The target, a chaperone or one domain of it: MSEAVVRAIHGAGGVGALAKALGISYQAVQKWRRSGIPAERVLVVEKVSGISRSELRPDLYPPESPPSRTTRPIAANRRRA

The starting binder, 71 residues long: SDFITETLKEDKRYLKKLRRRLRRLIRRAGAGNISPATLELRRQLRNVESAIEEIERELRRQRRKRLAAAK

This is the structural model for those sequences.
Amino acid sequence: MSEAVVRAIHGAGGVGALAKALGISYQAVQKWRRSGIPAERVLVVEKVSGISRSELRPDLYPPESPPSRTTRPIAANRRRA
Amino acid sequence: SDFITETLKEDKRYLKKLRRRLRRLIRRAGAGNISPATLELRRQLRNVESAIEEIERELRRQRRKRLAAAK
């Protein structure tokens, strides 16, 4: 069951706030508690809620995926140089 | 320009890279390999390919919404 979905709803400020941020219905977000987050919503939910994509959909984003060094050469934070 | 649209484009780029990596791993495992590890890679690849299609569909939907709102 999707504790990550519940935490994502909370991190976004509630079902209504998350629905508004995504431009979808309240009922669509509520359904995710049972069905999980659809693939096309995962990264937006991560950005809005702070819950990682690999927690939200581990079948798409393996938790042991390679570190960001290989996919995003921009180090983990700001580059002053 | 829209937060949702830009995020969908970012997600598509990420998933296309993951798709390419999965295809490479499956190729290195061998075309006839039916080991449990290889079967799991193929399942993951199907999931990623389906996700890319869903994102593309949502990008088209977002474009229509923005055109309608611009009137």

The binder lays two helices against a site built from the target's helices and a loop. Its first helix covers the target's Leu22, Leu43, Val44, Lys47 and Val48, and also meets Glu40 and the loop residue Tyr61. Its second helix faces the target's Leu60 and a pair of oppositely charged neighbours, Glu40 and Arg41.

All structures and outcomes here are computed rather than measured, so real binding may differ. Each step alters the parent sequence, meaning the best design so far, and is judged against it.

## Step 1: Leu8

Is the binder predicted to bind better with L8V? No, far worse. Leu8, on the binder's first helix, rests against the target's Glu40, and with valine there the complex has no reliable predicted arrangement. Valine is shorter and less comfortable in a helix, and either property could be responsible.

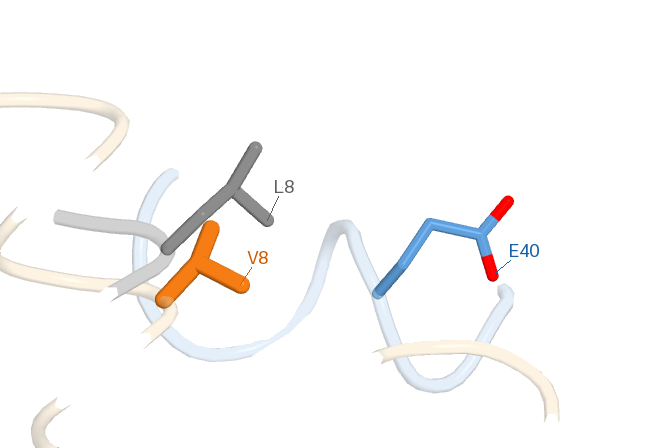
L8V, with the old side chain in gray, the new one in orange and the target's Glu40 in blue. Throughout, dashed lines are the polar contacts of just the one model drawn; some don't hold up in repeat predictions, and the text doesn't count them.

## Step 2: Ile55

Is I55V predicted to strengthen or weaken binding? To strengthen it. On the binder's second helix, isoleucine and valine both lean on the target's Glu40, so the contacts alone do not explain the gain. Perhaps a side chain one carbon smaller fits more easily. I55V enters the parent sequence.

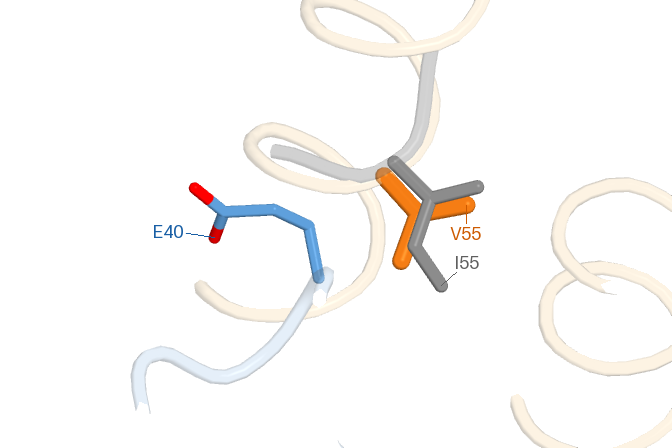
I55V beside the target's Glu40.

## Step 3: Glu54

Does E54D improve predicted binding? Yes. Glu54, on the binder's second helix, presses against the target's Glu40, bringing negative charges together. Aspartate keeps its charge nearby but no longer presses on Glu40 in this model, so its shorter reach may ease the repulsion. E54D joins I55V in the parent sequence.

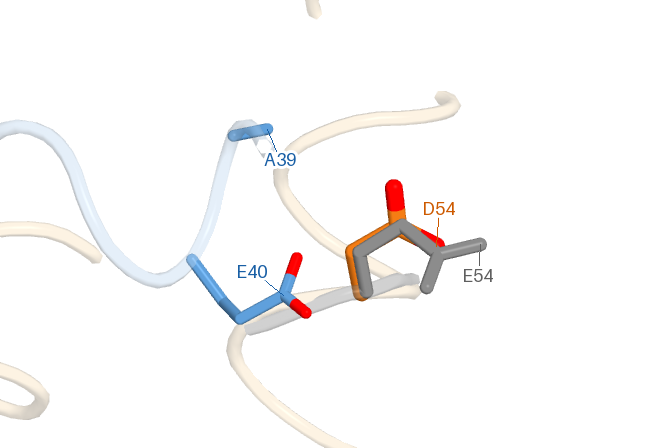
E54D with the target's Ala39 and Glu40.

## Step 4: Ile4 and Val55

Is I4F+V55H neutral for predicted binding? No, it is highly detrimental. In the parent sequence, Ile4 touches the target's Leu22 and Val55 its Glu40. With rings at both positions, the binder cannot be placed with confidence. Crowding is plausible, but this pair alone cannot tell us which replacement matters.

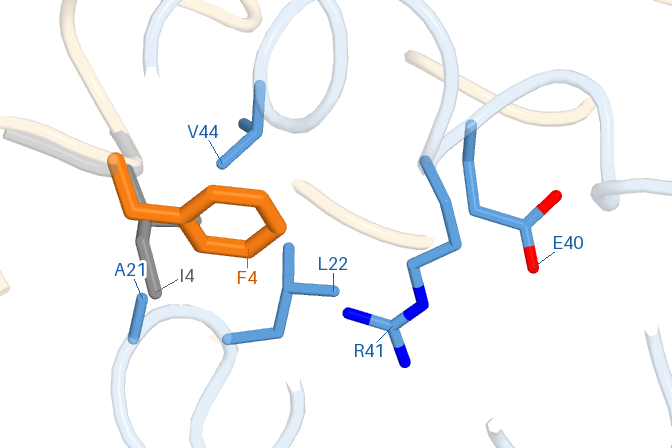
I4F, overlaid on the parent's pose, with the target's Ala21, Leu22, Glu40, Arg41 and Val44.

## Step 5: Phe3

Does F3L reduce the expected affinity? Yes, it seems to fall steeply. Phe3, early in the binder's first helix, lies against the target's Lys47 and Val48, whereas leucine keeps no consistent contact. Being hydrophobic is apparently not enough here, and the ring's reach and broad face probably matter.

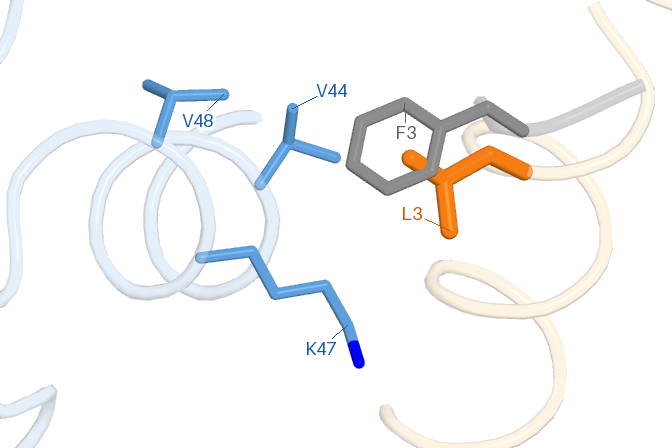
F3L near the target's Val44, Lys47 and Val48.

## Step 6: Leu18 and Glu58

Is the binder expected to bind better with L18W+E58W? No, much worse. In the parent sequence, Leu18 of the first helix touches the target's Pro62, while Glu58 of the second lies along the target's Glu40 and forms a salt bridge with its Arg41. The variant has no dependable binding geometry. Added bulk or the missing charge pair could explain that, but the replacements cannot be judged separately.

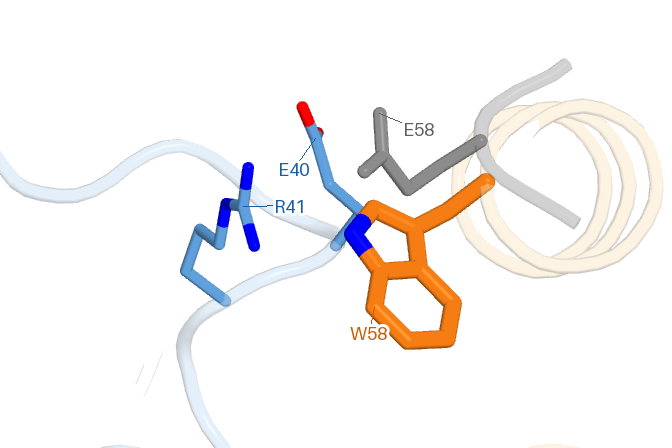
E58W with the target's Glu40 and Arg41.

## Step 7: Glu10

Should we expect E10Q to strengthen or weaken binding? It is predicted to weaken it greatly. Glu10, on the binder's first helix, touches the target's Leu43 and makes a salt bridge with its Lys47. Glutamine offers Lys47 only a hydrogen bond and loses the Leu43 contact. Since the side chains are similar in size, the negative charge is probably what counts.

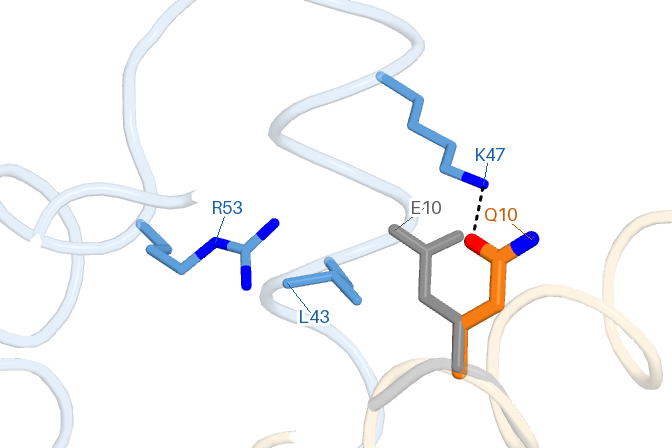
E10Q among the target's Leu43, Lys47 and Arg53.

## Step 8: Leu15

Does L15V improve modelled binding? No, it makes it far worse. Leu15, on the binder's first helix, sits against the target's Tyr61, and the valine variant finds no convincing position on the target. As at binder position 8, a shorter side chain that branches near the backbone may cost both reach and helix stability.

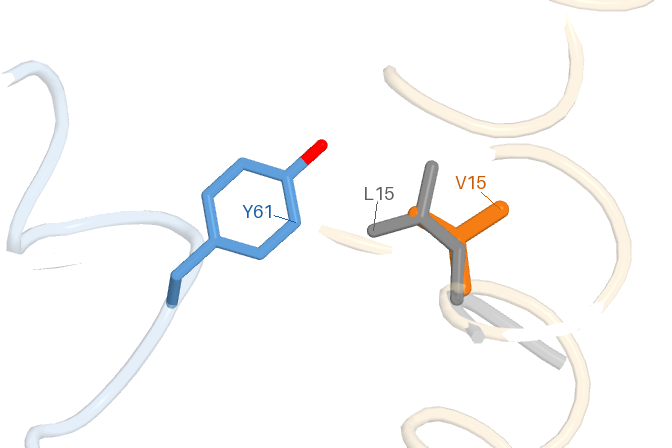
L15V, overlaid on the parent's pose, beside the target's Tyr61.

## Step 9: Ile4

Is I4F alone a neutral change in the prediction? No, it is detrimental. Like isoleucine, the binder's Phe4 touches the target's Leu22, and it also reaches Val44. Meanwhile the binder's Phe3 trades the target's Val48 for Val44, and the binder's Arg61 is no longer close to the target's Arg41.

The ring may therefore win its new contact by disturbing the existing fit. The loss is milder than in step 4, which suggests that V55H contributes there, alone or in combination.

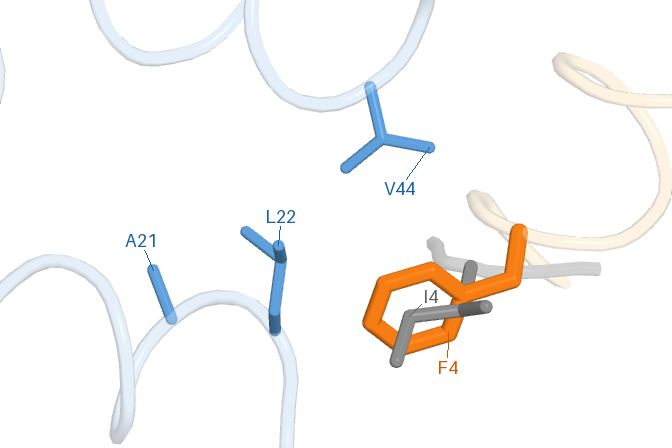
I4F with the target's Ala21, Leu22 and Val44.

## Step 10: Ala51

Does A51M lower the computed affinity? Yes, it appears to drop sharply. Ala51, on the binder's second helix, sets its methyl group against the target's Leu60. With methionine, the binder's placement becomes uncertain. The helix probably passes too close to this target loop to accommodate a long side chain.

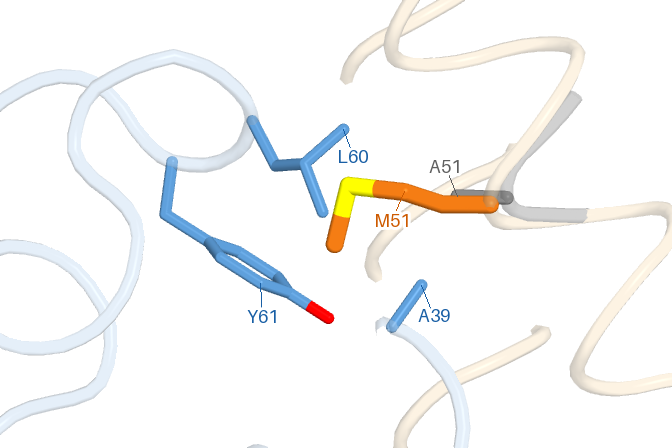
A51M, overlaid on the parent's pose, with the target's Ala39, Leu60 and Tyr61.

## Step 11: Asp11 and Ala51

Is binding predicted to be better with D11W+A51L? No, far worse. Asp11, on the binder's first helix, touches the target's Leu43 and hydrogen-bonds to its Tyr61, while the binder's Ala51 meets the target's Leu60. No trustworthy complex emerges for the variant. Tryptophan lacks aspartate's hydrogen-bond acceptors and leucine may crowd the loop, though neither replacement is tested alone.

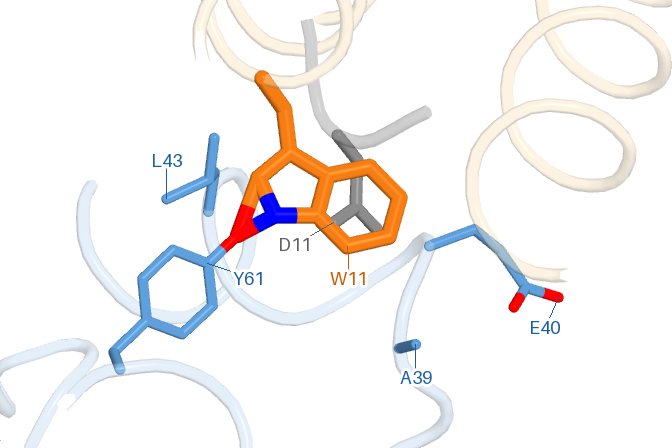
D11W among the target's Ala39, Glu40, Leu43 and Tyr61.

## Step 12: Asn47

Is N47F predicted to strengthen or weaken binding? To weaken it severely. Asn47, on the binder's second helix, only grazes the target's Asp59 and Leu60, yet phenylalanine leaves the docking unresolved. Such faint contacts do not explain so large a loss, although a bulky nonpolar ring may sit poorly beside the charged Asp59.

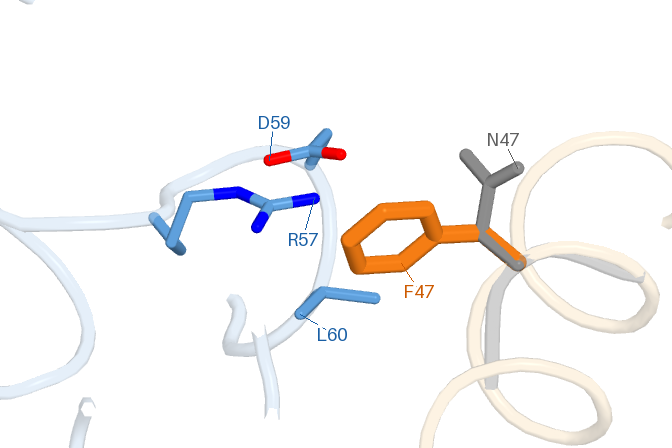
N47F, overlaid on the parent's pose, near the target's Arg57, Asp59 and Leu60.

## Step 13: Glu58

Does E58R improve the expected binding? No, it makes it much worse. The binder's Glu58 lies near a like charge, the target's Glu40, but pairs with the target's Arg41. Arginine reverses both charge relationships, and the binder no longer settles into a clear position. The pairing with Arg41 may be worth more than any attraction to Glu40.

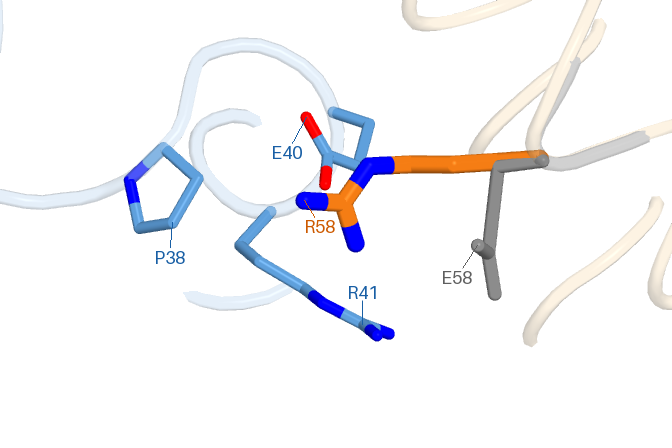
E58R, overlaid on the parent's pose, with the target's Pro38, Glu40 and Arg41.

## Step 14: Val55

Is V55A neutral as far as predicted binding goes? No, it is strongly detrimental. The binder's Val55 rests on the target's Glu40, and alanine gives no reliable bound arrangement. Since valine outperforms both isoleucine and alanine, this position seems to have a preferred size, with a lone methyl group too small to fill the space.

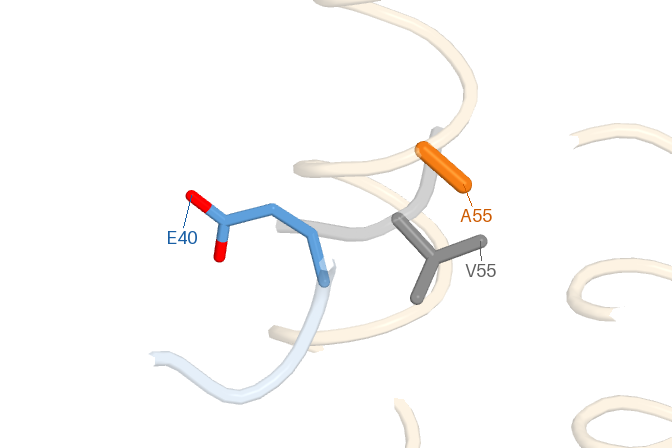
V55A, overlaid on the parent's pose, beside the target's Glu40.

## Step 15: Ile4 and Glu10

Does I4R+E10N reduce the modelled affinity? Yes, it seems to decrease greatly. The binder's Ile4, which meets the target's nonpolar Leu22, becomes charged, while its Glu10, which pairs with the target's Lys47, becomes shorter and neutral. Where the variant would sit is unclear. Step 7 suggests that losing the charge could suffice, so arginine's own effect remains unknown.

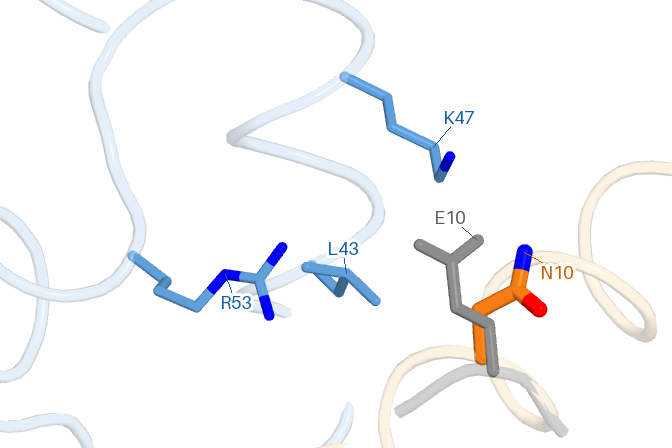
E10N, overlaid on the parent's pose, with the target's Leu43, Lys47 and Arg53.

## Step 16: Thr7 and Glu10

Is the binder expected to hold the target better with T7W+E10M? No, far worse. Thr7, on the binder's first helix, nestles among the target's Leu43, Val44 and Lys47, beside the salt bridge from the binder's Glu10. The variant yields no well-defined complex. Tryptophan may be too large and methionine cannot form that bridge, but their shares of the loss are unknown.

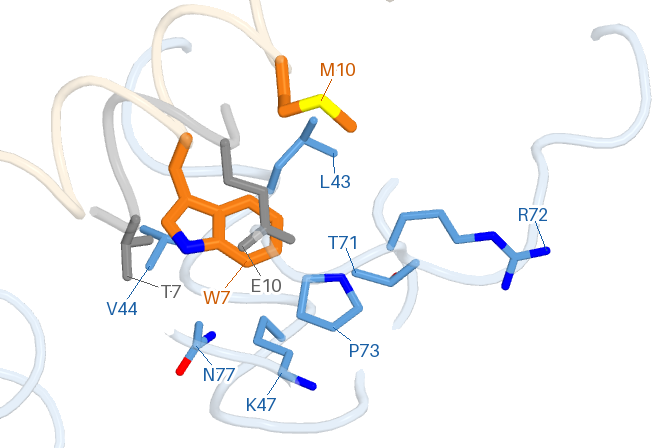
T7W+E10M with target residues including Leu43, Val44 and Lys47.

## Step 17: Glu58 again

Is E58D predicted to strengthen or weaken binding? To weaken it greatly. Aspartate keeps the charge of the binder's Glu58, yet no secure placement is found. Glutamate's extra carbon probably lets it lie along the target's Glu40 and still reach Arg41. Compare binder position 54, where the same shortening helps and there is no salt bridge with the target to lose.

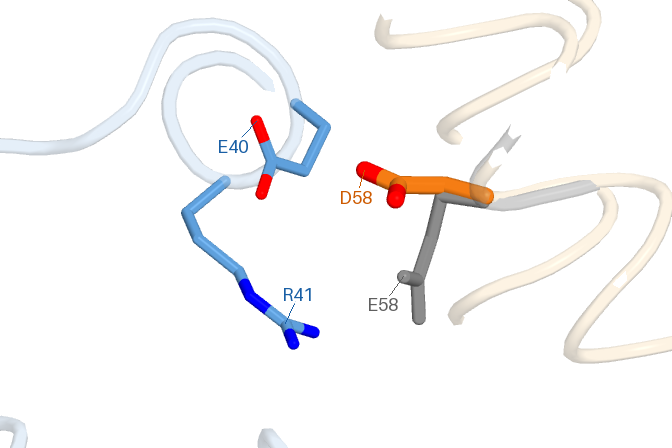
E58D, overlaid on the parent's pose, with the target's Glu40 and Arg41.

## Step 18: Leu18 and Lys71

Does L18R+K71Q improve predicted binding? Yes. The binder's Arg18 lies against the target's Pro62, as leucine does, while neither lysine nor glutamine at the binder's tail makes lasting contact with the target. These contacts leave the gain unexplained. Arginine's long stem may preserve the fit while its charged tip suits water, but neither replacement can be credited alone. Both are carried forward.

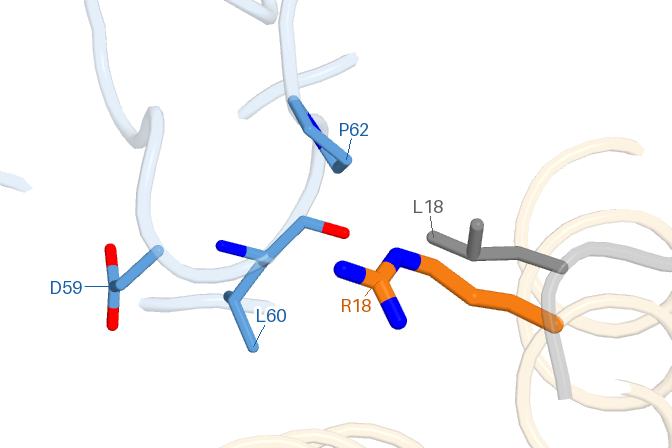
L18R with the target's Asp59, Leu60 and Pro62.

## What the target wants

The best design of the series carries L18R+E54D+I55V+K71Q: SDFITETLKEDKRYLKKRRRRLRRLIRRAGAGNISPATLELRRQLRNVESAIEDVERELRRQRRKRLAAAQ

It is predicted to bind far better than the starting binder, and its interface is modelled with confidence.

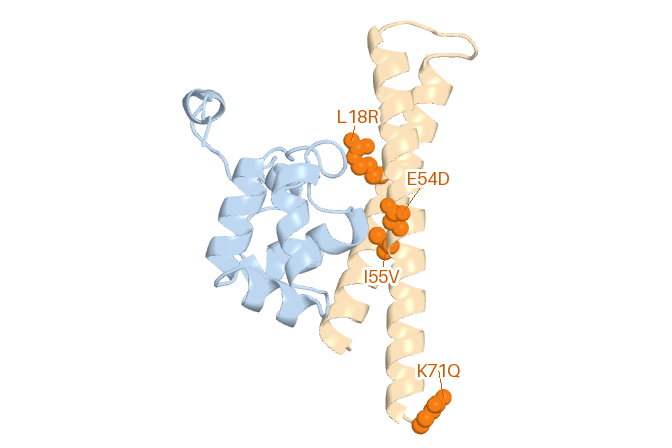
The whole final complex, with the target in pale blue, the binder in pale orange and the side chains that differ from the start as orange spheres.

On the binder's first helix, the predictions favor an aromatic ring at position 3 against the target's Lys47 and Val48, and isoleucine over phenylalanine at 4 against its Leu22. They prefer leucine to valine at 8 and 15, facing the target's Glu40 and Tyr61, and a negatively charged glutamate at 10 to pair with its Lys47. The binder's compact Thr7 and hydrogen-bonding Asp11 look worth keeping, and arginine is accommodated at 18, though these three positions are tested only in pairs.

On the binder's second helix, the predictions favor modest side chains: alanine at 51 against the target's Leu60, and aspartate at 54 and valine at 55 beside its Glu40. Asp54 does touch Glu40 in the final model, so its advantage is probably subtler than avoiding contact. Binder position 58 seems to need both the charge and the length of glutamate to pair with the target's Arg41.

What should a designer avoid? The predictions argue against added bulk at binder positions 4, 47 and 51, against trimming 3, 8, 15 or 58, against shrinking 55 to alanine, and against giving up either salt bridge. Even a replacement that keeps its chemical class can be costly here, because this target appears to select for reach and shape as well as charge.